# Shaping a nanobody against a bacterial glutathione peroxidase

The surface that this nanobody covers on a bacterial glutathione peroxidase is mostly loop. One stretch mixes hydrophobic side chains with lysines, and nearby lie a short charged strand, the loop that follows it and a phenylalanine from a helix.

Target sequence: MPLPDLTLQRLDGTPYPLTQLAGKVVLVVNVASRCGFTPQYEGLETLYRELGPKGLVILGFPCNQFGQQEPGDADEIARFCSLDYPVTFPIMAKCDVNGEHAHPFYQWLKQQKPGFLGLENVKWNFTKFLIDRDGNVVERFAPQAKPESLAEQIREML

Starting nanobody: EVQLVESGGRLVRTGGSLRLSCAASGFTFDIYEMGWFRQAPGKEREVVAAIDISPGSTTHASFVKGRFTISRDNAKNTVYLQMNSLKPEDTAVYYCAAVSPDSDYSSSDGAYWGQGTQVTVSS

This is the structural model for those sequences.
Amino acid sequence: MPLPDLTLQRLDGTPYPLTQLAGKVVLVVNVASRCGFTPQYEGLETLYRELGPKGLVILGFPCNQFGQQEPGDADEIARFCSLDYPVTFPIMAKCDVNGEHAHPFYQWLKQQKPGFLGLENVKWNFTKFLIDRDGNVVERFAPQAKPESLAEQIREML
Amino acid sequence: EVQLVESGGRLVRTGGSLRLSCAASGFTFDIYEMGWFRQAPGKEREVVAAIDISPGSTTHASFVKGRFTISRDNAKNTVYLQMNSLKPEDTAVYYCAAVSPDSDYSSSDGAYWGQGTQVTVSS
Repeated sequence: MPLPDLTLQRLDGTPYPLTQLAGKVVLVVNVASRCGFTPQYEGLETLYRELGPKGLVILGFPCNQFGQQEPGDADEIARFCSLDYPVTFPIMAKCDVNGEHAHPFYQWLKQQKPGFLGLENVKWNFTKFLIDRDGNVVERFAPQAKPESLAEQIREML
Repeated sequence: EVQLVESGGRLVRTGGSLRLSCAASGFTFDIYEMGWFRQAPGKEREVVAAIDISPGSTTHASFVKGRFTISRDNAKNTVYLQMNSLKPEDTAVYYCAAVSPDSDYSSSDGAYWGQGTQVTVSS
């Protein structure tokens, strides 16, 4: 199934067309800087450094909808992602993932892979969607699924 | 200790109505997804309806379309299933389920279950 015809916005405002993901395994994560799961940035960066050269892309989407745990503007988020948890994978502009103004990419992701009960909404920070090289959303992971626990499944898809 | 206690199941005639309740305790109710499942004799347990933490966000199985309505009251830590236009094929044990935001969305391993309430629909 092809990825939707969308262009994302990076944290710095520059465009990121989804066509850049063609043929890649993609891990999409809604993130926050003031969450109990925020230390997962470290595991995500480790995963990206190991598997990025082999075809993994990680996309981080800052989101303030869960517990108000990403209140900062783009500059504050950029400093956090460079200083407190230095990461090299792409960070997108802050967005909503649920509701009327949810980013179109998240509307598509949720529709492709609903939760166990068949509900579509993302439930908390650090929910993860895994996309295979053909653009199929193959799994949705709850926040407690640590990045290091996903490594073998991702390797098998690369 | 997480507890889910279903109530309201009984014998009812075809075309009748019934309201099931599920009282929840032992967790922060308003951040959990809630659902109703049913299991008829000799069949697998199947989802009937689910309700999100956000008001108005629900799903219902196609076989209950327009007949059943799930709702929740966060002040009472209770989820409901209003069952209208009941049919004999609705006869089953009905289970309440709770899924924490921490759970693996793709499996039942992180779900909490009640003990069930019997609904019997006579001809």

Every verdict on binding, like every structure here, comes from prediction rather than measurement. Residues are numbered sequentially along each chain, not by an antibody scheme.

## 1. Asp102Leu

What happens when an aspartate in the binder's CDR3 becomes leucine? The candidate ranks higher than the start and becomes the running best. The starting nanobody cannot be placed reliably, whereas Leu102 now rests against the target's Trp124 and Gln144. A hydrophobic side chain probably suits the tryptophan ring better than a charge does.

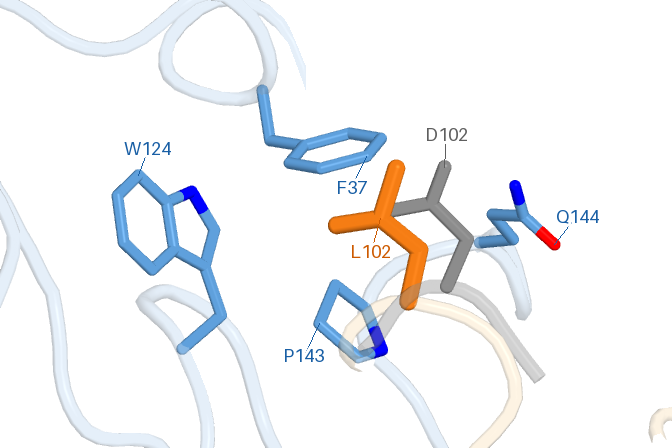
Asp102Leu, with the old side chain gray, the new one orange, and target residues Phe37, Trp124, Pro143 and Gln144 blue. Throughout, dashed lines are the polar contacts of just the one model drawn; the description keeps to bonds found in a majority of the models.

## 2. Asp104Asn

Does removing a second CDR3 charge matter? The rank hardly moves, so Asp104 stays. The aspartate only grazes target Ala142, and asparagine adds just faint contact with Glu139 and Arg140. Neither seems to contribute much in this pose.

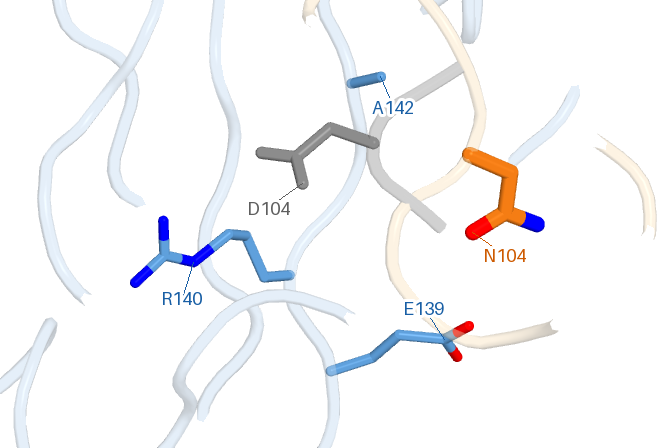
Asp104Asn near target Glu139, Arg140 and Ala142, with the old binder laid onto the new pose.

## 3. Val99Ile

How does one extra methyl group fare early in CDR3? It ranks lower and is dropped. Val99 lies against target Phe116 and Leu117, but with isoleucine the placement becomes uncertain. Both side chains are hydrophobic, so size is the likely problem.

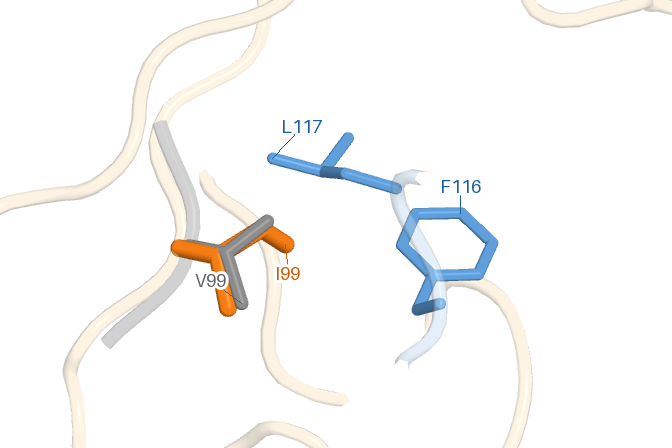
Val99Ile beside target Phe116 and Leu117.

## 4. Asp52Tyr

What if a CDR2 aspartate becomes tyrosine? This candidate ranks far lower. Asp52 forms a salt bridge with target Lys123, hydrogen-bonds to Asn121 and touches Leu119. Tyrosine removes the charge and adds bulk, either of which could explain why no dependable pose emerges.

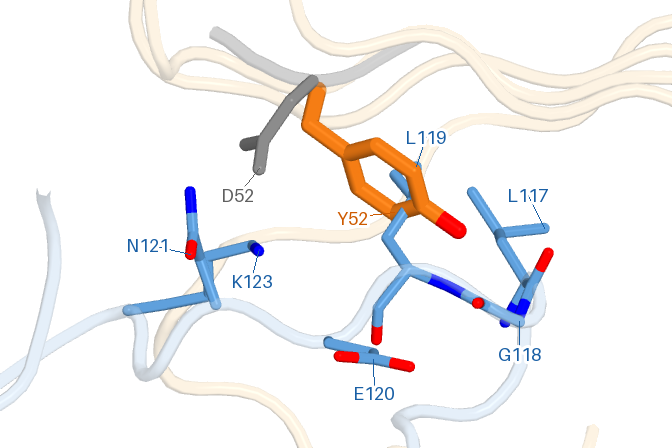
Asp52Tyr laid onto the earlier pose, near target Leu119, Asn121 and Lys123.

## 5. Ile51Leu/Leu102Tyr

Suppose CDR2 takes a leucine and CDR3 a tyrosine? The pair ranks lower than the running best. Ile51 only brushes target Leu119, while Leu102 sits against Trp124 and Gln144. The mutated binder has no trustworthy pose, so contacts cannot tell us which change is responsible.

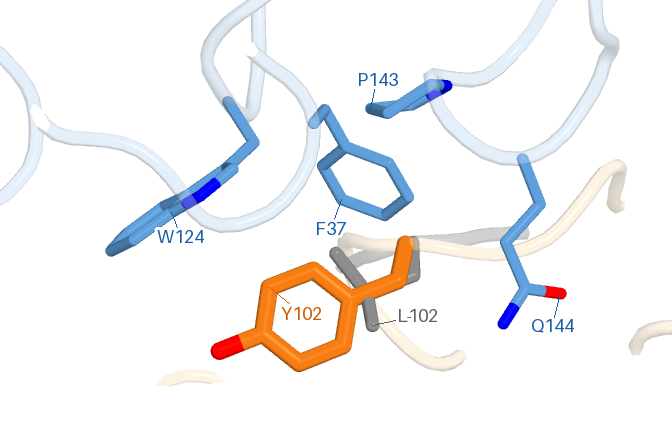
Leu102Tyr among target Phe37, Trp124, Pro143 and Gln144.

## 6. Glu33Asp/Pro101Ile

What comes of shortening a CDR1 acid while replacing the CDR3 proline? The result ranks higher, and both mutations are carried forward. Asp33 keeps glutamate's salt bridge to target Lys123 and its contact with Leu119, and Ile101 leans on Lys123 as proline did.

Elsewhere, binder Asp104 gains a hydrogen bond to the target's Phe116 backbone, and binder Tyr105 meets Phe141 and Ala145, although Val99 leaves Phe116. CDR3 may have resettled, but neither mutation can take the credit alone.

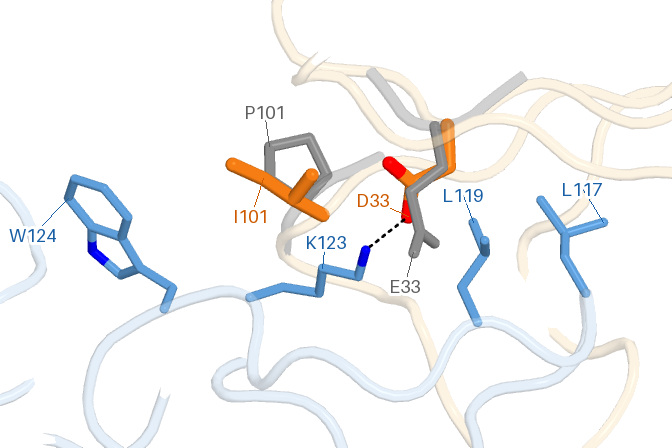
Glu33Asp/Pro101Ile with target Leu117, Leu119, Lys123 and Trp124.

## 7. Asp104Leu/Ser106Trp

How do two hydrophobic replacements in CDR3 compare? Together they rank lower. Asp104 had touched target Lys123 and bonded to the Phe116 backbone, whereas leucine lies against Gln144. Ser106 had hydrogen-bonded to the backbone of target Arg140, whereas tryptophan merely skims that strand. Fresh contacts from CDR2 apparently fail to repay the lost polar bonds.

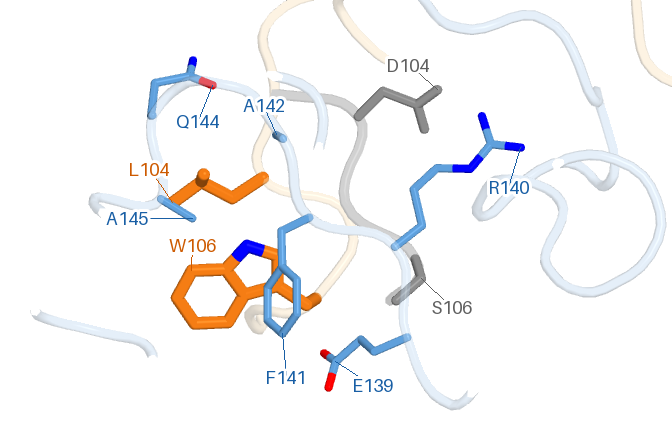
Asp104Leu/Ser106Trp near target Arg140, Phe141, Ala142 and Gln144, with the old binder laid onto the new pose.

## 8. Tyr105Ser

And if CDR3 trades an aromatic ring for a small serine? The candidate ranks far higher and takes over as the running best. Ser105 retains the backbone hydrogen bond with target Phe116 and the packing against Phe141 and Ala142, giving up Ala145.

Its neighbours change partners. Binder Ile101 reaches target Trp124, Leu102 exchanges packing on Gln144 for the target's Phe37, and Asp104 swaps its bond to Phe116 for a salt bridge with Arg140. Removing the ring plausibly lets the whole loop seat better.

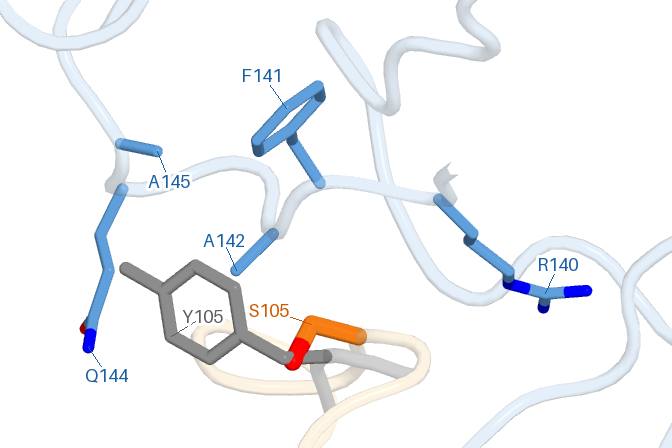
Tyr105Ser beside target Arg140, Phe141, Ala142 and Ala145.

## 9. Thr58Ile/Ile101Glu

Where does an isoleucine in CDR2 plus a glutamate in CDR3 leave us? Far lower in rank. Binder position 58 scarcely reaches target Leu119 with either side chain. Glu101 stays against Lys123 but loses isoleucine's contact with Trp124. Charge beside that ring is a reasonable suspect, though the two mutations are not tested separately.

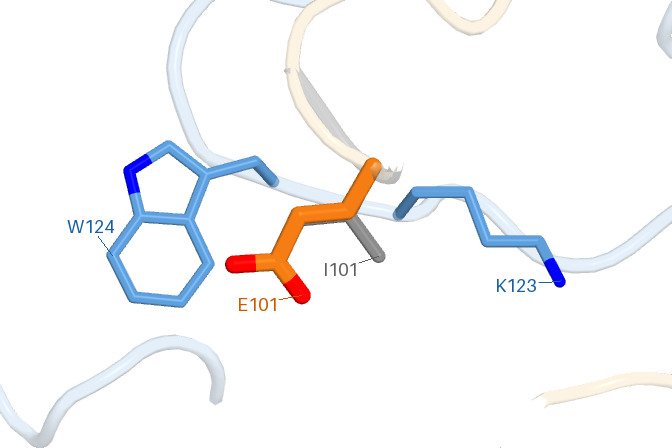
Ile101Glu beside target Lys123 and Trp124.

## 10. Gly35Leu

What does giving a CDR1 glycine a side chain do? The design ranks far lower. Gly35 makes only glancing contact with target Leu117, and the leucine variant finds no convincing placement. There may simply be no room here, either at the interface or within the nanobody.

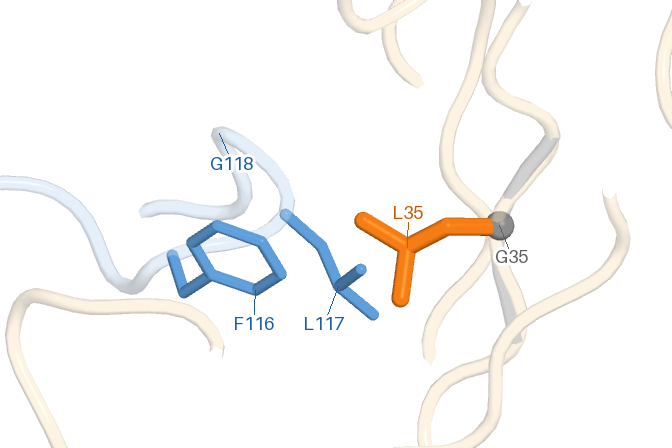
Gly35Leu laid onto the earlier pose, by target Phe116, Leu117 and Gly118.

## 11. Asp33Glu

Does restoring the original CDR1 glutamate change anything? The two rank about level, and the running best keeps Asp33. Both acids touch target Leu119 and pair with Lys123. Binder Asp52 gains some packing, while Asp104 loses a backbone bond to target Ala142. The tie hints that Pro101Ile mattered more in the sixth candidate, though the background has since changed.

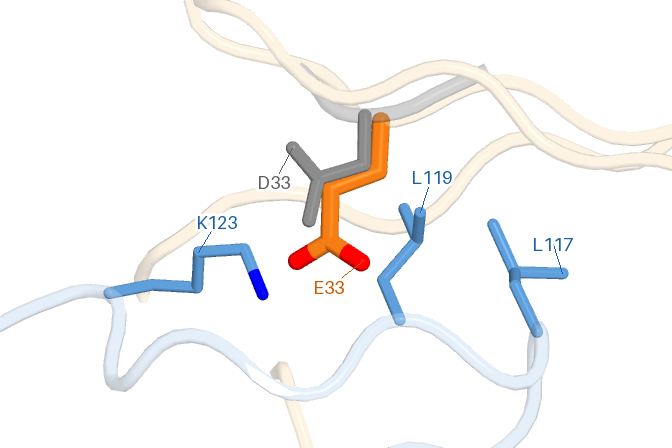
Asp33Glu with target Leu117, Leu119 and Lys123.

## 12. Gly35Tyr/Asp104Glu

What about tyrosine in CDR1 with a longer acid in CDR3? This combination ranks far lower. Gly35 had just reached target Leu117, and Asp104 had engaged Lys123, Arg140 and Ala142, but now the complex cannot be modelled with confidence. Crowding at position 35 would fit the leucine result, although Glu104 may also contribute.

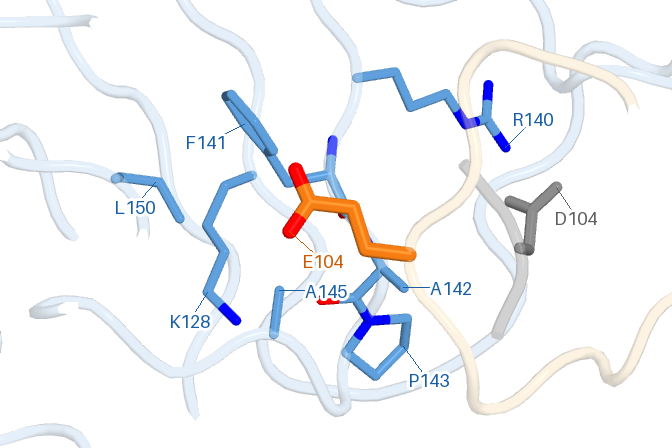
Asp104Glu laid onto the earlier pose, near target Arg140, Phe141 and Ala142.

## 13. Ala50Lys/Ser103Arg

How are positive charges in CDR2 and CDR3 received? The candidate ranks far lower. Lys50 keeps alanine's packing against target Leu117 and Leu119 and adds hydrogen bonds to that loop's backbone. Arg103 presses on target Gln144, which serine only grazed.

However, binder Phe37, Thr59 and Asp104 lose interactions with target Phe116, Leu119 and Ala142, respectively. Burying a charge among leucines may cost more than the new bonds return.

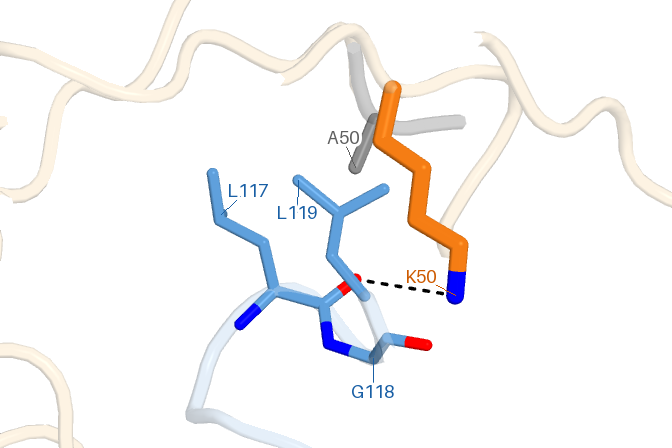
Ala50Lys beside target Leu117, Gly118 and Leu119.

## 14. Ser103Asn

Would a neutral amide at that CDR3 position make a difference? The rank is essentially unchanged, so Ser103 remains. Asparagine turns a light touch on target Gln144 into packing and a hydrogen bond, but binder Asp104 loses its backbone bond with Ala142. The effects may cancel.

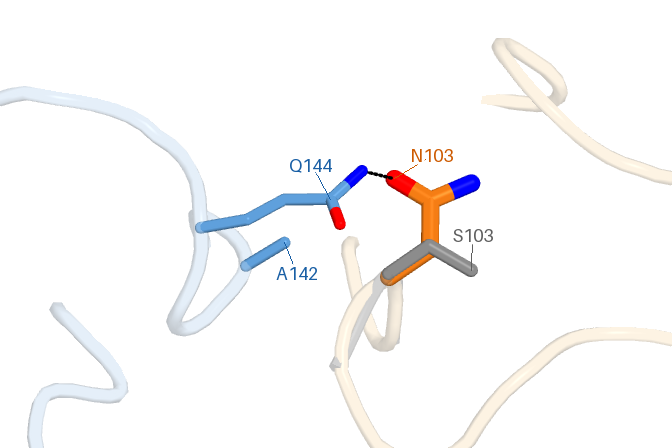
Ser103Asn with target Ala142 and Gln144.

## 15. Ser106Tyr

What if a CDR3 hydroxyl moves out onto a ring? Tyrosine ranks far lower than serine. Ser106 touches target Lys113 and hydrogen-bonds to Glu139 and the Arg140 backbone. Tyrosine spreads over Gly115, Arg140, Phe141 and Ala142 without those bonds, while binder Ile101 and Leu102 lose target Trp124 and Phe37, respectively. The ring probably unseats the loop.

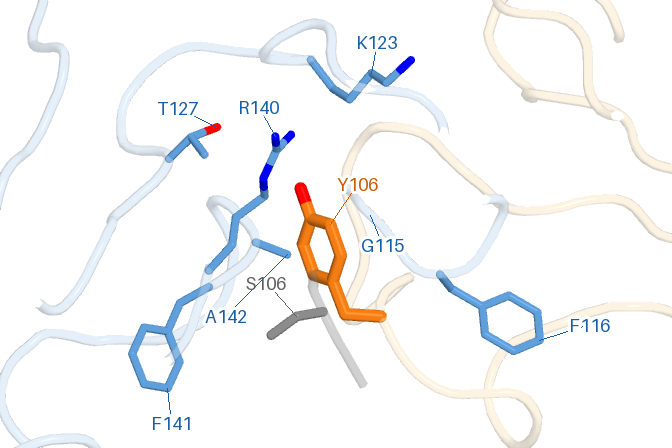
Ser106Tyr among target Gly115, Arg140, Phe141 and Ala142.

## What this target wants

The best design overall is the eighth candidate, Glu33Asp/Pro101Ile/Asp102Leu/Tyr105Ser, which ranks far higher than the start and has a confidently predicted interface.

Final sequence: EVQLVESGGRLVRTGGSLRLSCAASGFTFDIYDMGWFRQAPGKEREVVAAIDISPGSTTHASFVKGRFTISRDNAKNTVYLQMNSLKPEDTAVYYCAAVSILSDSSSSDGAYWGQGTQVTVSS

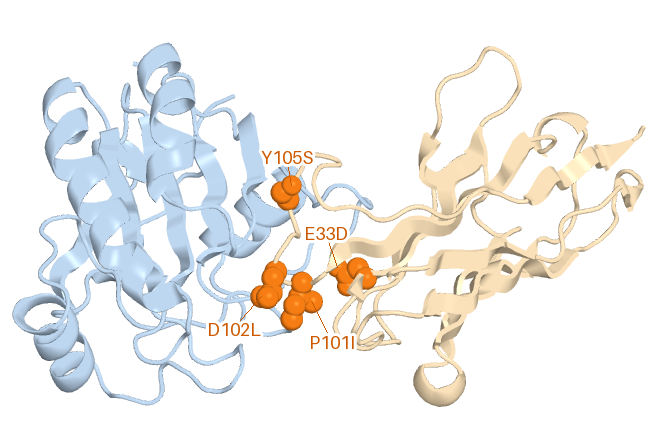
The final complex, with the target pale blue, the binder pale orange and the side chains that differ from the start as orange spheres.

The predictions favor acids facing the target's positive charges: binder Asp52 and either acid at 33 for Lys123, and Asp104 for Arg140. They favor aliphatic side chains at 101 and 102, against the target's Trp124 and Phe37. Small serines at 105 and 106 appear to let CDR3 lie close along the target's backbone.

The target's Phe116, Leu117 and Leu119 are covered by binder Ala50, Thr59, Val99, Ser108 and Ala111, along with framework Phe37 and Trp113. The models favor keeping Gly35 and Val99 beside this loop and avoiding rings at 52 and 106. Less certainly, since these mutations come in pairs, they discourage new charges at 50, 101 and 103. Throughout, added contacts alone do not promise stronger predicted binding, so judge each mutation also by what its neighbours gain or lose.